Q: What chemical problem does this site pose for a binder?

A: The target, a STAS-like domain-containing protein from Pasteurella, mixes greasy side chains with acidic and polar groups across a patch of helices and loops. A binder has to cover the greasy parts while supplying partners for the polar groups it takes away from water. All structures and binding effects discussed here come from computation, and none from experiment.

Q: We start from a helical minibinder of 87 residues.

The target sequence is: METVKILEILGDSPMARSQAKTIAKILPHQGNIQVDFKDVQIVGQGFADQLFRVFKNEHPNVNLIPINMSEDVEFMVRHVGGI

The starting binder, our first reference, is: ESLMERMERMARIMMRKMRKVGEPFGKRLFKLQDKFENIYERYLEEAESGEEVDEEEIERELEKAFEEFLKEYERVLEEMEERKERR

A model of the two together, with the target as the first chain:
């Protein structure tokens, strides 16, 4: 199972859709992928929507599994319908 | 404090206020947060292009969007209090 660590790639507050596209370029396009939000303080609407809705729609065989979310990160991911 | 650090601090403030308010009152605030995020996105694109970025102009735009958010937040709080009083 692949794991991507958001903090190491994007820092603690990714907001932009372009930052989600950066992540998408390095992800497998099928299978279960853990998205590790350890020490990430917030994510923006654009970031979360691009990663959890748009990318998922483009690659329906991918299952993104967010882990280690703060309350603020979880709030936004749930807001965009990603979990 | 760099411009990036300031933008991130403003974003954290907005996020925490949106979470405190919750739904349905928070919907209007998410719209204004999106406006802020679009300015942030433009800054990132300009910085990546290698052209000079007018950070003072970007900062003014971000501050204006942040102030709009804070004003709407106050209106939302007033509406929540009015609803509570009608009960």
């Amino acid at each position: 199972m692949e794991t991507v660590k958001i903090l190491e790639i994007l820092g603690d507050s990714p907001m932009a859709r372009s930052q989600a596209k950066t992540i998408a370029k390095i992800l497998p396009h099928q299978g279960n992928i853990q998205v590790d939000f350890k020490d990430v303080q917030i994510v923006g609407q654009g970031f979360a929507d691009q990663l959890f809705r748009v990318f998922k729609n483009e690659h329906p065989n991918v299952n993104l599994i967010p882990i280690n979310m703060s309350e603020d990160v979880e709030f936004m991911v749930r807001h965009v319908g990603g979990i | 404090e760099s411009l990036m650090e300031r933008m991130e601090r403003m974003a954290r403030i907005m996020m925490r206020k949106m979470r405190k308010v919750g739904e349905p009152f928070g919907k209007r605030l998410f719209k204004l947060q999106d406006k802020f995020e679009n300015i942030y996105e433009r800054y990132l694109e300009e910085a990546e292009s290698g052209e000079e970025v007018d950070e003072e102009e970007i900062e003014r735009e971000l501050e204006k969007a942040f102030e709009e958010f804070l004003k709407e937040y106050e209106r939302v709080l007033e509406e929540m209090e009015e609803r509570k009083e009608r009960r």

What happens with the swap D34A?

A: Computed binding goes up. In the binder's second helix, Asp34 only grazes the target's Gln45, and so does alanine, so contacts don't explain the gain. Alanine may help by favoring the helix or by removing a charge at the interface's edge. This variant becomes the reference.

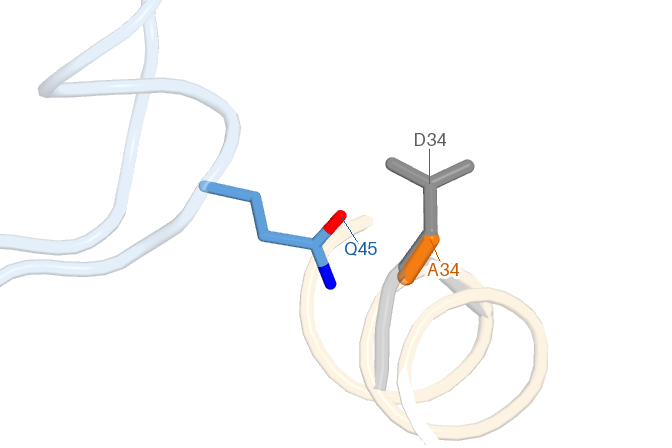
D34A beside the target's Gln45, with the old side chain gray, the new one orange and target residues blue. These views use one predicted model apiece and draw its polar contacts as dashes; the text goes by what most predictions agree on, which may be fewer bonds.

Q: What about E23D?

A: Computed binding holds level. The binder's loop residue Glu23 just reaches the target's His79, while the shorter aspartate makes no lasting contact. That light touch seems to be worth little here, and the reference stands.

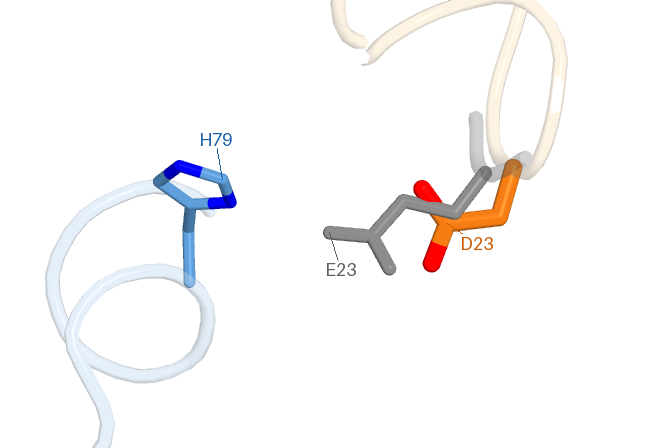
E23D near the target's His79.

Q: And E8I?

A: Down goes computed binding, so Glu8 stays. In the binder's first helix, it rests against the target's Ser13, close to the like charge of Asp12. Isoleucine keeps the Ser13 contact and removes that repulsion, but the binder's Leu44 loses the target's Gln19. A branched, greasy side chain may suit this polar edge poorly.

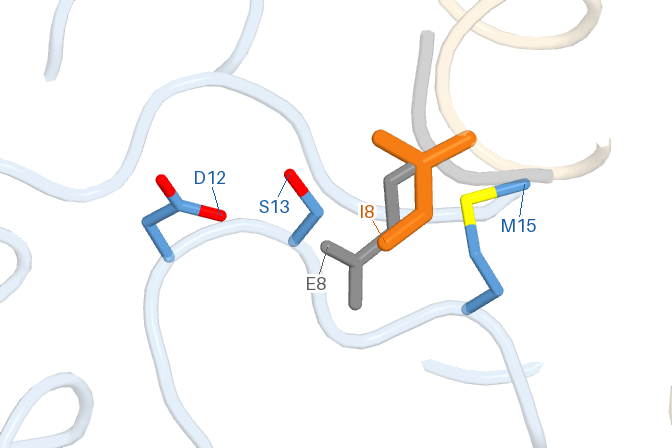
E8I with the target's Asp12, Ser13 and Met15.

Q: How does A11G fare?

A: It sends computed binding up. Ala11, in the binder's first helix, presses on the target's Met15, whereas glycine only skims Met15 and Ile42. Glycine usually costs helix stability, so the gain suggests that space is tight here. The reference now carries D34A and A11G.

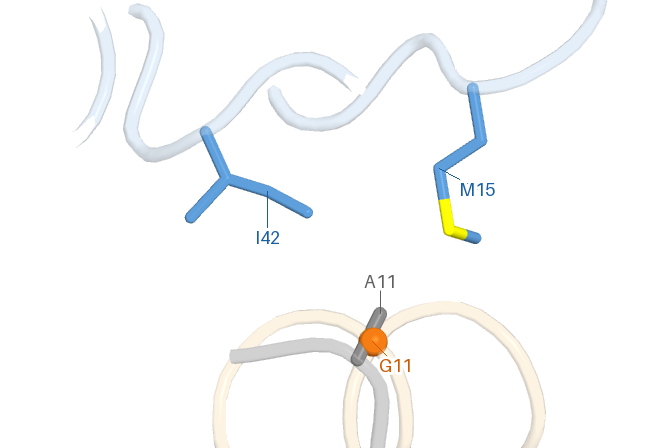
A11G with the target's Met15 and Ile42.

Q: What do R12H, M18L and E37V do together?

A: Computed binding goes down sharply, and the variant is set aside. It has no reliable docked arrangement, so only the old contacts can guide us. The binder's Arg12 forms a salt bridge with the target's Asp12, hydrogen-bonds to Ser13 and lies against Gln41 and Ile42. Binder Glu37 hydrogen-bonds to the backbone of target Gln45 and Gly46, which valine's side chain cannot do. Binder Met18 merely brushes target Phe75 and Met76. No single swap can be blamed.

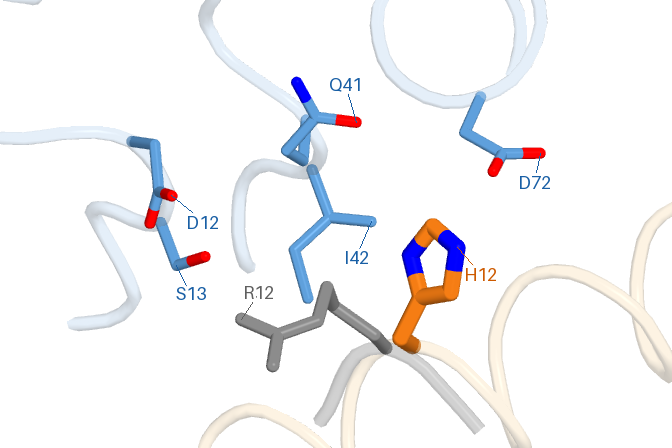
R12H with the target's Asp12, Ser13, Gln41, Ile42 and Asp72.

Q: What does G26V do?

A: Computed binding goes down, and glycine is kept. The binder's loop residue Gly26 has no stable target contact, and valine just grazes the target's Phe75. Meanwhile binder Arg16 loses its bonds to target Gln41 and Asp72, and binder Glu23 its hydrogen bond to target His79. The loop may need a shape or closeness that glycine allows.

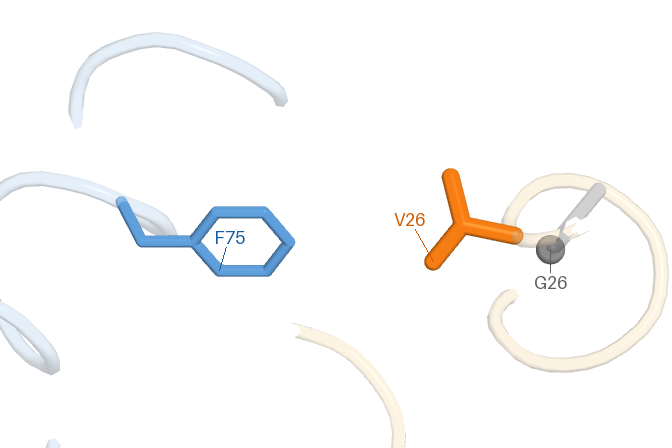
G26V beside the target's Phe75.

Q: And L70G?

A: Computed binding is about the same. Position 70, in the binder's third helix, stays clear of the target with either residue. Leucine is retained, and the result says little about what glycine would cost the binder's own stability.

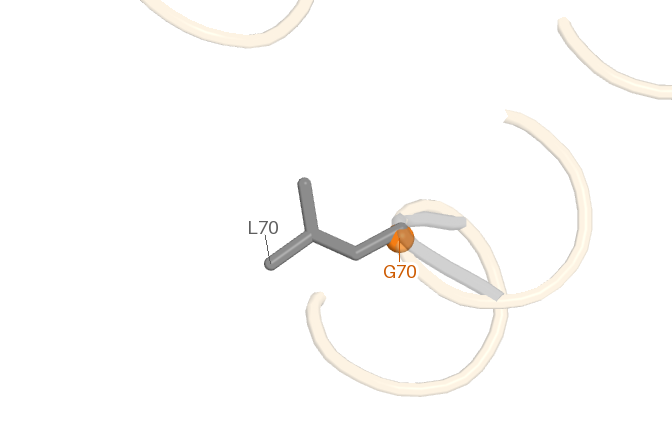
L70G, with no target residue close enough to draw.

Q: How about R19K?

A: With lysine, computed binding goes down. Arg19, in the binder's first helix, forms salt bridges with the target's Glu71 and Asp72 and lies against Phe75. Lysine keeps all those partners, so the contacts leave the loss unexplained. Arginine's broad, flat tip may fit the acids and the ring better, and it stays.

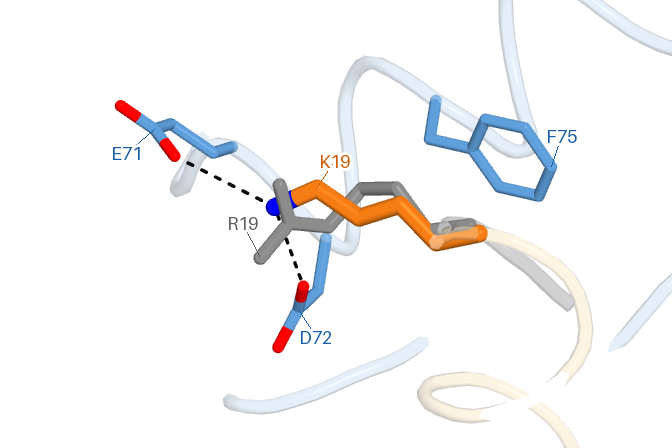
R19K with the target's Glu71, Asp72 and Phe75.

Q: What comes of F30M?

A: This swap takes computed binding down. Phe30, in the binder's second helix, nestles against the target's Gln45, Phe75 and His79. Methionine preserves the backbone hydrogen bond to Gln45 but trades Phe75 for Met76. A rigid ring probably fills this aromatic corner better than a flexible chain, so phenylalanine remains.

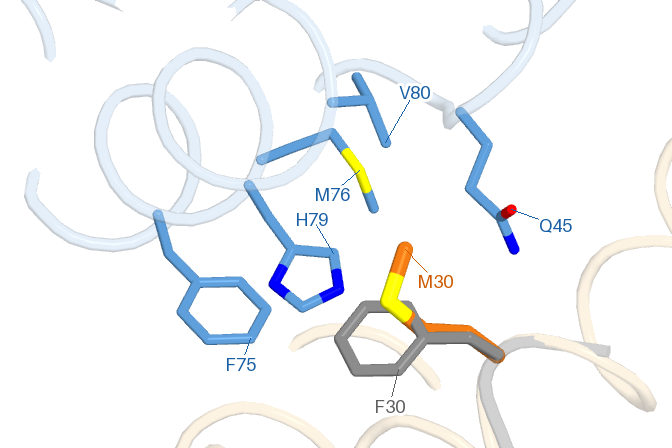
F30M among the target's Gln45, Phe75, Met76, His79 and Val80.

Q: And L44E?

A: Computed binding goes down a long way. Leu44, in the binder's second helix, leans on the target's Gln19, while glutamate hydrogen-bonds to Ser18 instead. Binder Arg12 and Arg16 also lose target Gln41, and binder Tyr40 loses target Met15. The new bond apparently cannot pay for lost packing and a charge close to the binder's own Glu41. The reference keeps leucine.

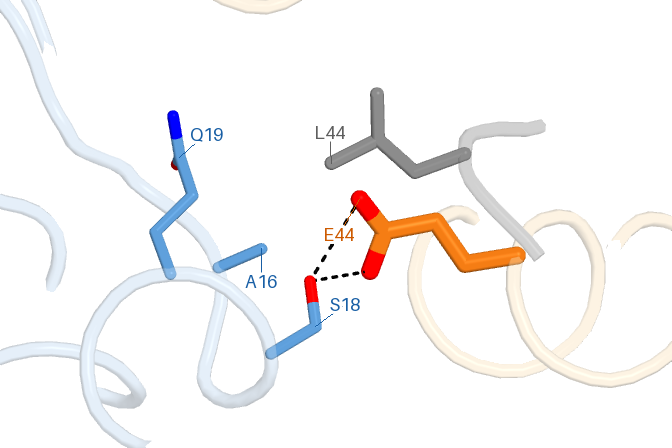
L44E with the target's Ala16, Ser18 and Gln19.

Q: What about K20M?

A: No real change in computed binding follows. Although it sits next to Arg19 in the binder's first helix, neither lysine nor methionine engages the target. The swap is not adopted.

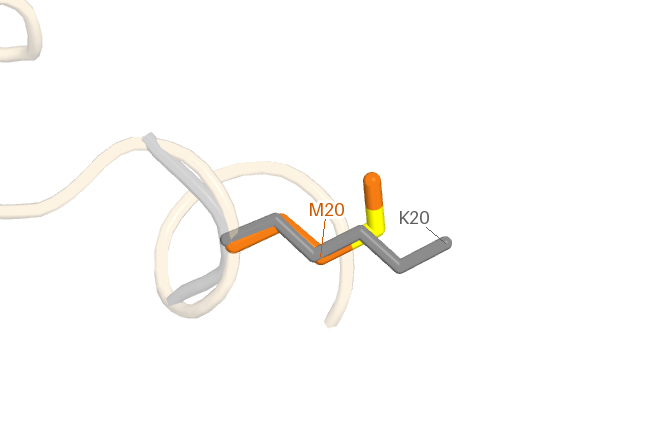
K20M, with no target residue in drawing range.

Q: How does the combination of R12S, F36D and Y40N fare?

A: Computed binding goes steeply down, with no dependable placement on the target. In the reference, the binder's Phe36 and Tyr40 cover the target's Met15 from the second helix, and Tyr40 also touches Ala16 and hydrogen-bonds to Gln19. Small polar replacements plausibly strip that cover, while serine lacks the reach and charge of binder Arg12. Their shares of the loss cannot be separated, and none is kept.

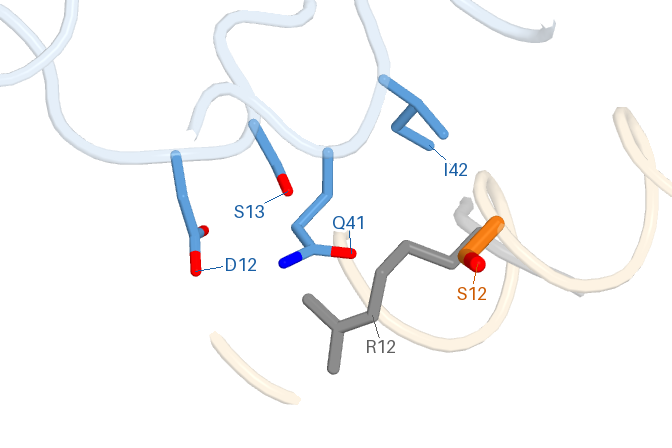
R12S with the target's Asp12, Ser13, Gln41 and Ile42.

Q: What happens with M18Y?

A: Computed binding hardly moves. The binder's Met18 only brushes the target's Phe75 and Met76, whereas tyrosine sits against Phe75 and hydrogen-bonds to His79. However, binder Phe30 loses Phe75, and binder Glu23 loses its bond to His79. Tyrosine seems to take over its neighbors' partners for no net gain, so the reference is unchanged.

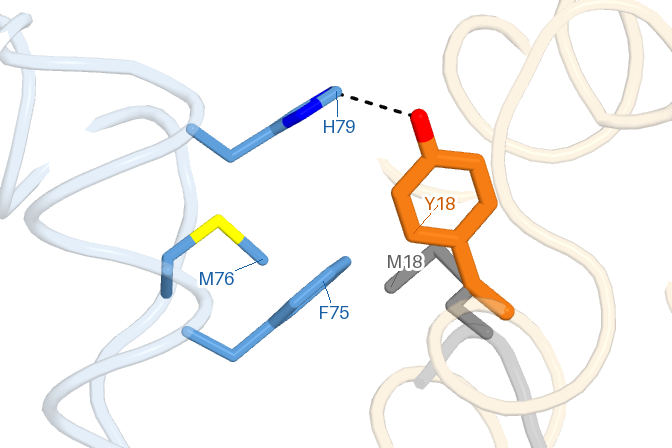
M18Y with the target's Phe75, Met76 and His79.

Q: And G11I?

A: The effect is large, with computed binding going down. Isoleucine presses on the target's Met15, which the binder's Gly11 only skims, but binder Arg12 loses target Gln41, and binder Arg16 loses both Gln41 and Asp72. Glycine, which stays, outranks both alanine and isoleucine, suggesting that bulk here props the first helix away from its partners.

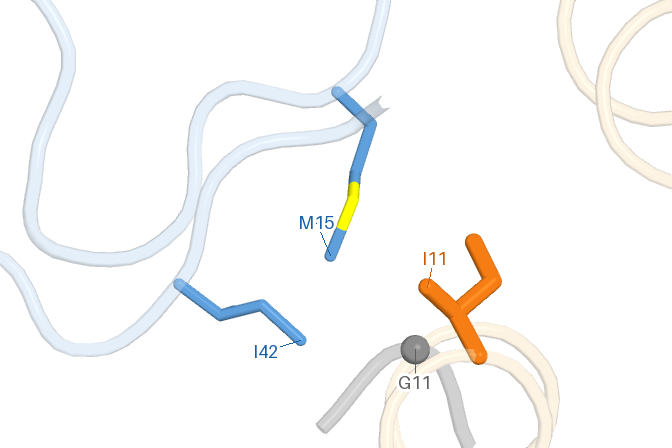
G11I with the target's Met15 and Ile42.

Q: What about M14Q, E45L and E61M together?

A: Computed binding goes up, and all three join the reference. Binder positions 14 and 61, in the first and third helices, make no lasting target contact before or after. In the second helix, Leu45 grazes the target's Ser18, which Glu45 does not. Nearby, binder Tyr40 settles against target Gln19, and binder Glu41 gains target Ala16 but loses a hydrogen bond to the Arg17 backbone. These small shifts don't reveal which swap helps.

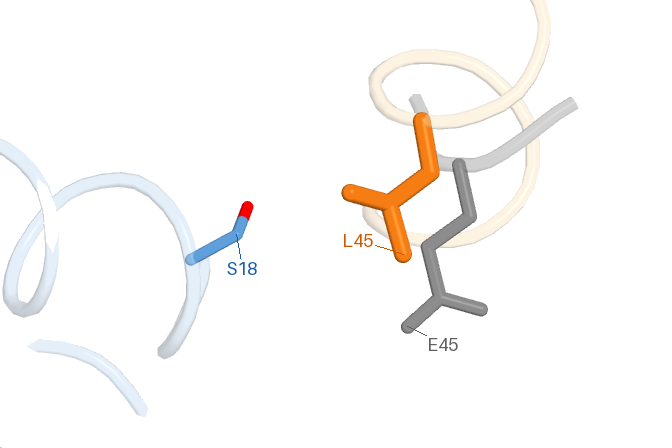
E45L beside the target's Ser18.

Q: And S2N, G26V and Y73F?

A: Together they bring computed binding down and are left behind. Binder position 2, near the chain's start, and position 73, in the third helix, stay off the target. Val26 again skims the target's Phe75, while binder Arg16 and Glu23 lose their hydrogen bonds to target Gln41 and His79. Valine is a suspect, but this variant doesn't isolate it.

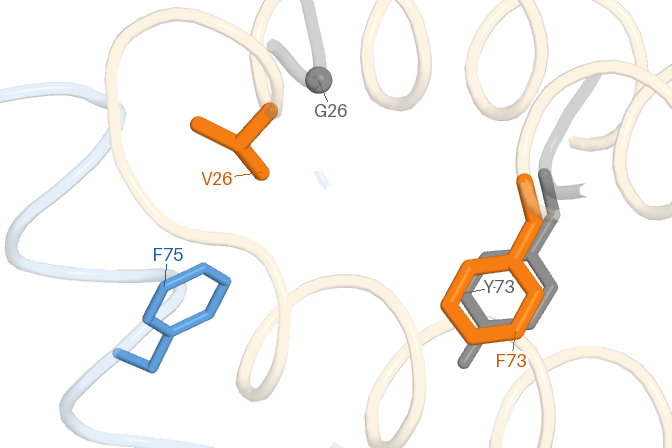
G26V and Y73F, with the target's Phe75.

Q: What does G26V alone do to this reference?

A: Once more, computed binding goes down. Valine brushes the target's Phe75, where glycine has no regular contact, and binder Arg16 lets go of target Gln41 and Asp72. So valine is enough to cause a loss, perhaps by shifting the first helix from the adjoining loop. Gly26 remains.

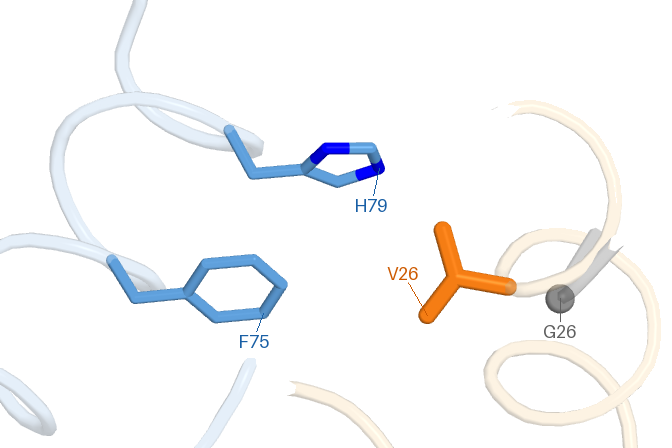
G26V with the target's Phe75 and His79.

Q: How do R12E, E23Q and E37H fare?

A: Computed binding goes far down, and the variant's position on the target is uncertain. Replacing binder Arg12 gives up its hold on target Ser13, Gln41 and Ile42 and could put an acid near Asp12. Histidine is a poor substitute for binder Glu37 at the backbone of target Gln45 and Gly46. Glutamine might preserve binder Glu23's hydrogen bond to target His79. The causes remain entangled, and the reference stands.

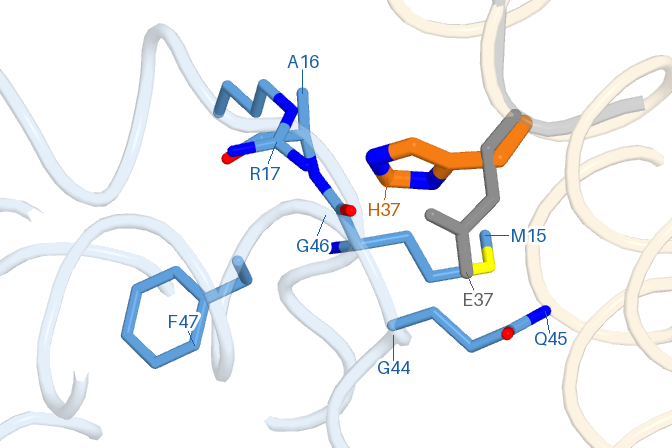
E37H laid onto the earlier design's pose, with the target's Met15, Gly44, Gln45 and Gly46.

Q: And R16K, G22A and F30M?

A: Here computed binding goes down heavily, leaving no trustworthy pose. In the reference, binder Arg16 links the target's Gln41 and Asp72, a span lysine may manage less well. Binder Gly22 is off the target, though alanine could constrain its loop, and binder Phe30 sits against target Gln45, Phe75 and His79. F30M is unfavorable alone in an earlier reference, but its share here is unknown. None is carried forward.

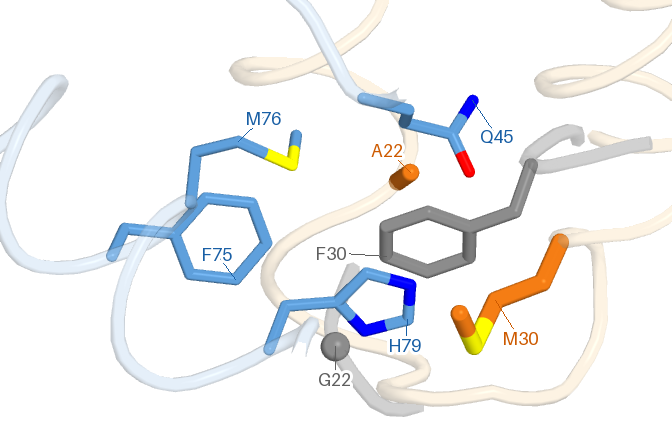
F30M and G22A laid onto the earlier design's pose, with the target's Gln45, Phe75, Met76 and His79.

Q: Which design is best overall?

A: The one carrying A11G, M14Q, D34A, E45L and E61M. Its computed binding is far up on the start, and its interface is predicted with confidence.

Its sequence is: ESLMERMERMGRIQMRKMRKVGEPFGKRLFKLQAKFENIYERYLLEAESGEEVDEEEIERMLEKAFEEFLKEYERVLEEMEERKERR

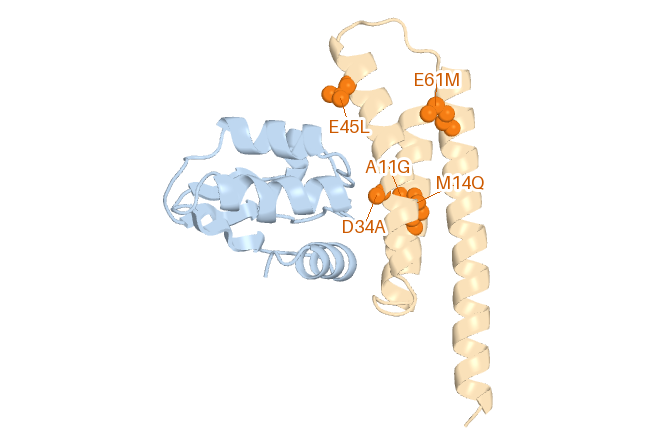
The whole final complex, with the target pale blue, the binder pale orange and side chains that differ from the start as orange spheres.

Q: So what does this target want from a binder?

A: The predictions favor nonpolar cover backed by well-placed polar groups. Single swaps support arginine at binder position 19 for the target's Glu71 and Asp72, phenylalanine at 30 for Phe75 and His79, and leucine at 44 for Gln19. They also favor glycine at binder positions 11 and 26, glutamate over isoleucine at 8, and alanine over aspartate at 34.

Other roles rest on modelled contacts and combined swaps. The binder's Arg12 and Arg16 hold the target's Gln41 region, with Arg16 also reaching Asp72. Binder Glu37 bonds to the backbone of target Gln45 and Gly46, and binder Glu41 to target Ser18. Binder Phe36 and Tyr40 cover the target's Met15, while the binder's own Met15, never swapped, lies on target Ile42 and Met76.

The predictions argue against bulk at binder positions 11 and 26, an acid at 44, lysine at 19 and replacing several interface side chains at once. Above all, they favor keeping the existing fit over adding a contact that displaces its neighbors.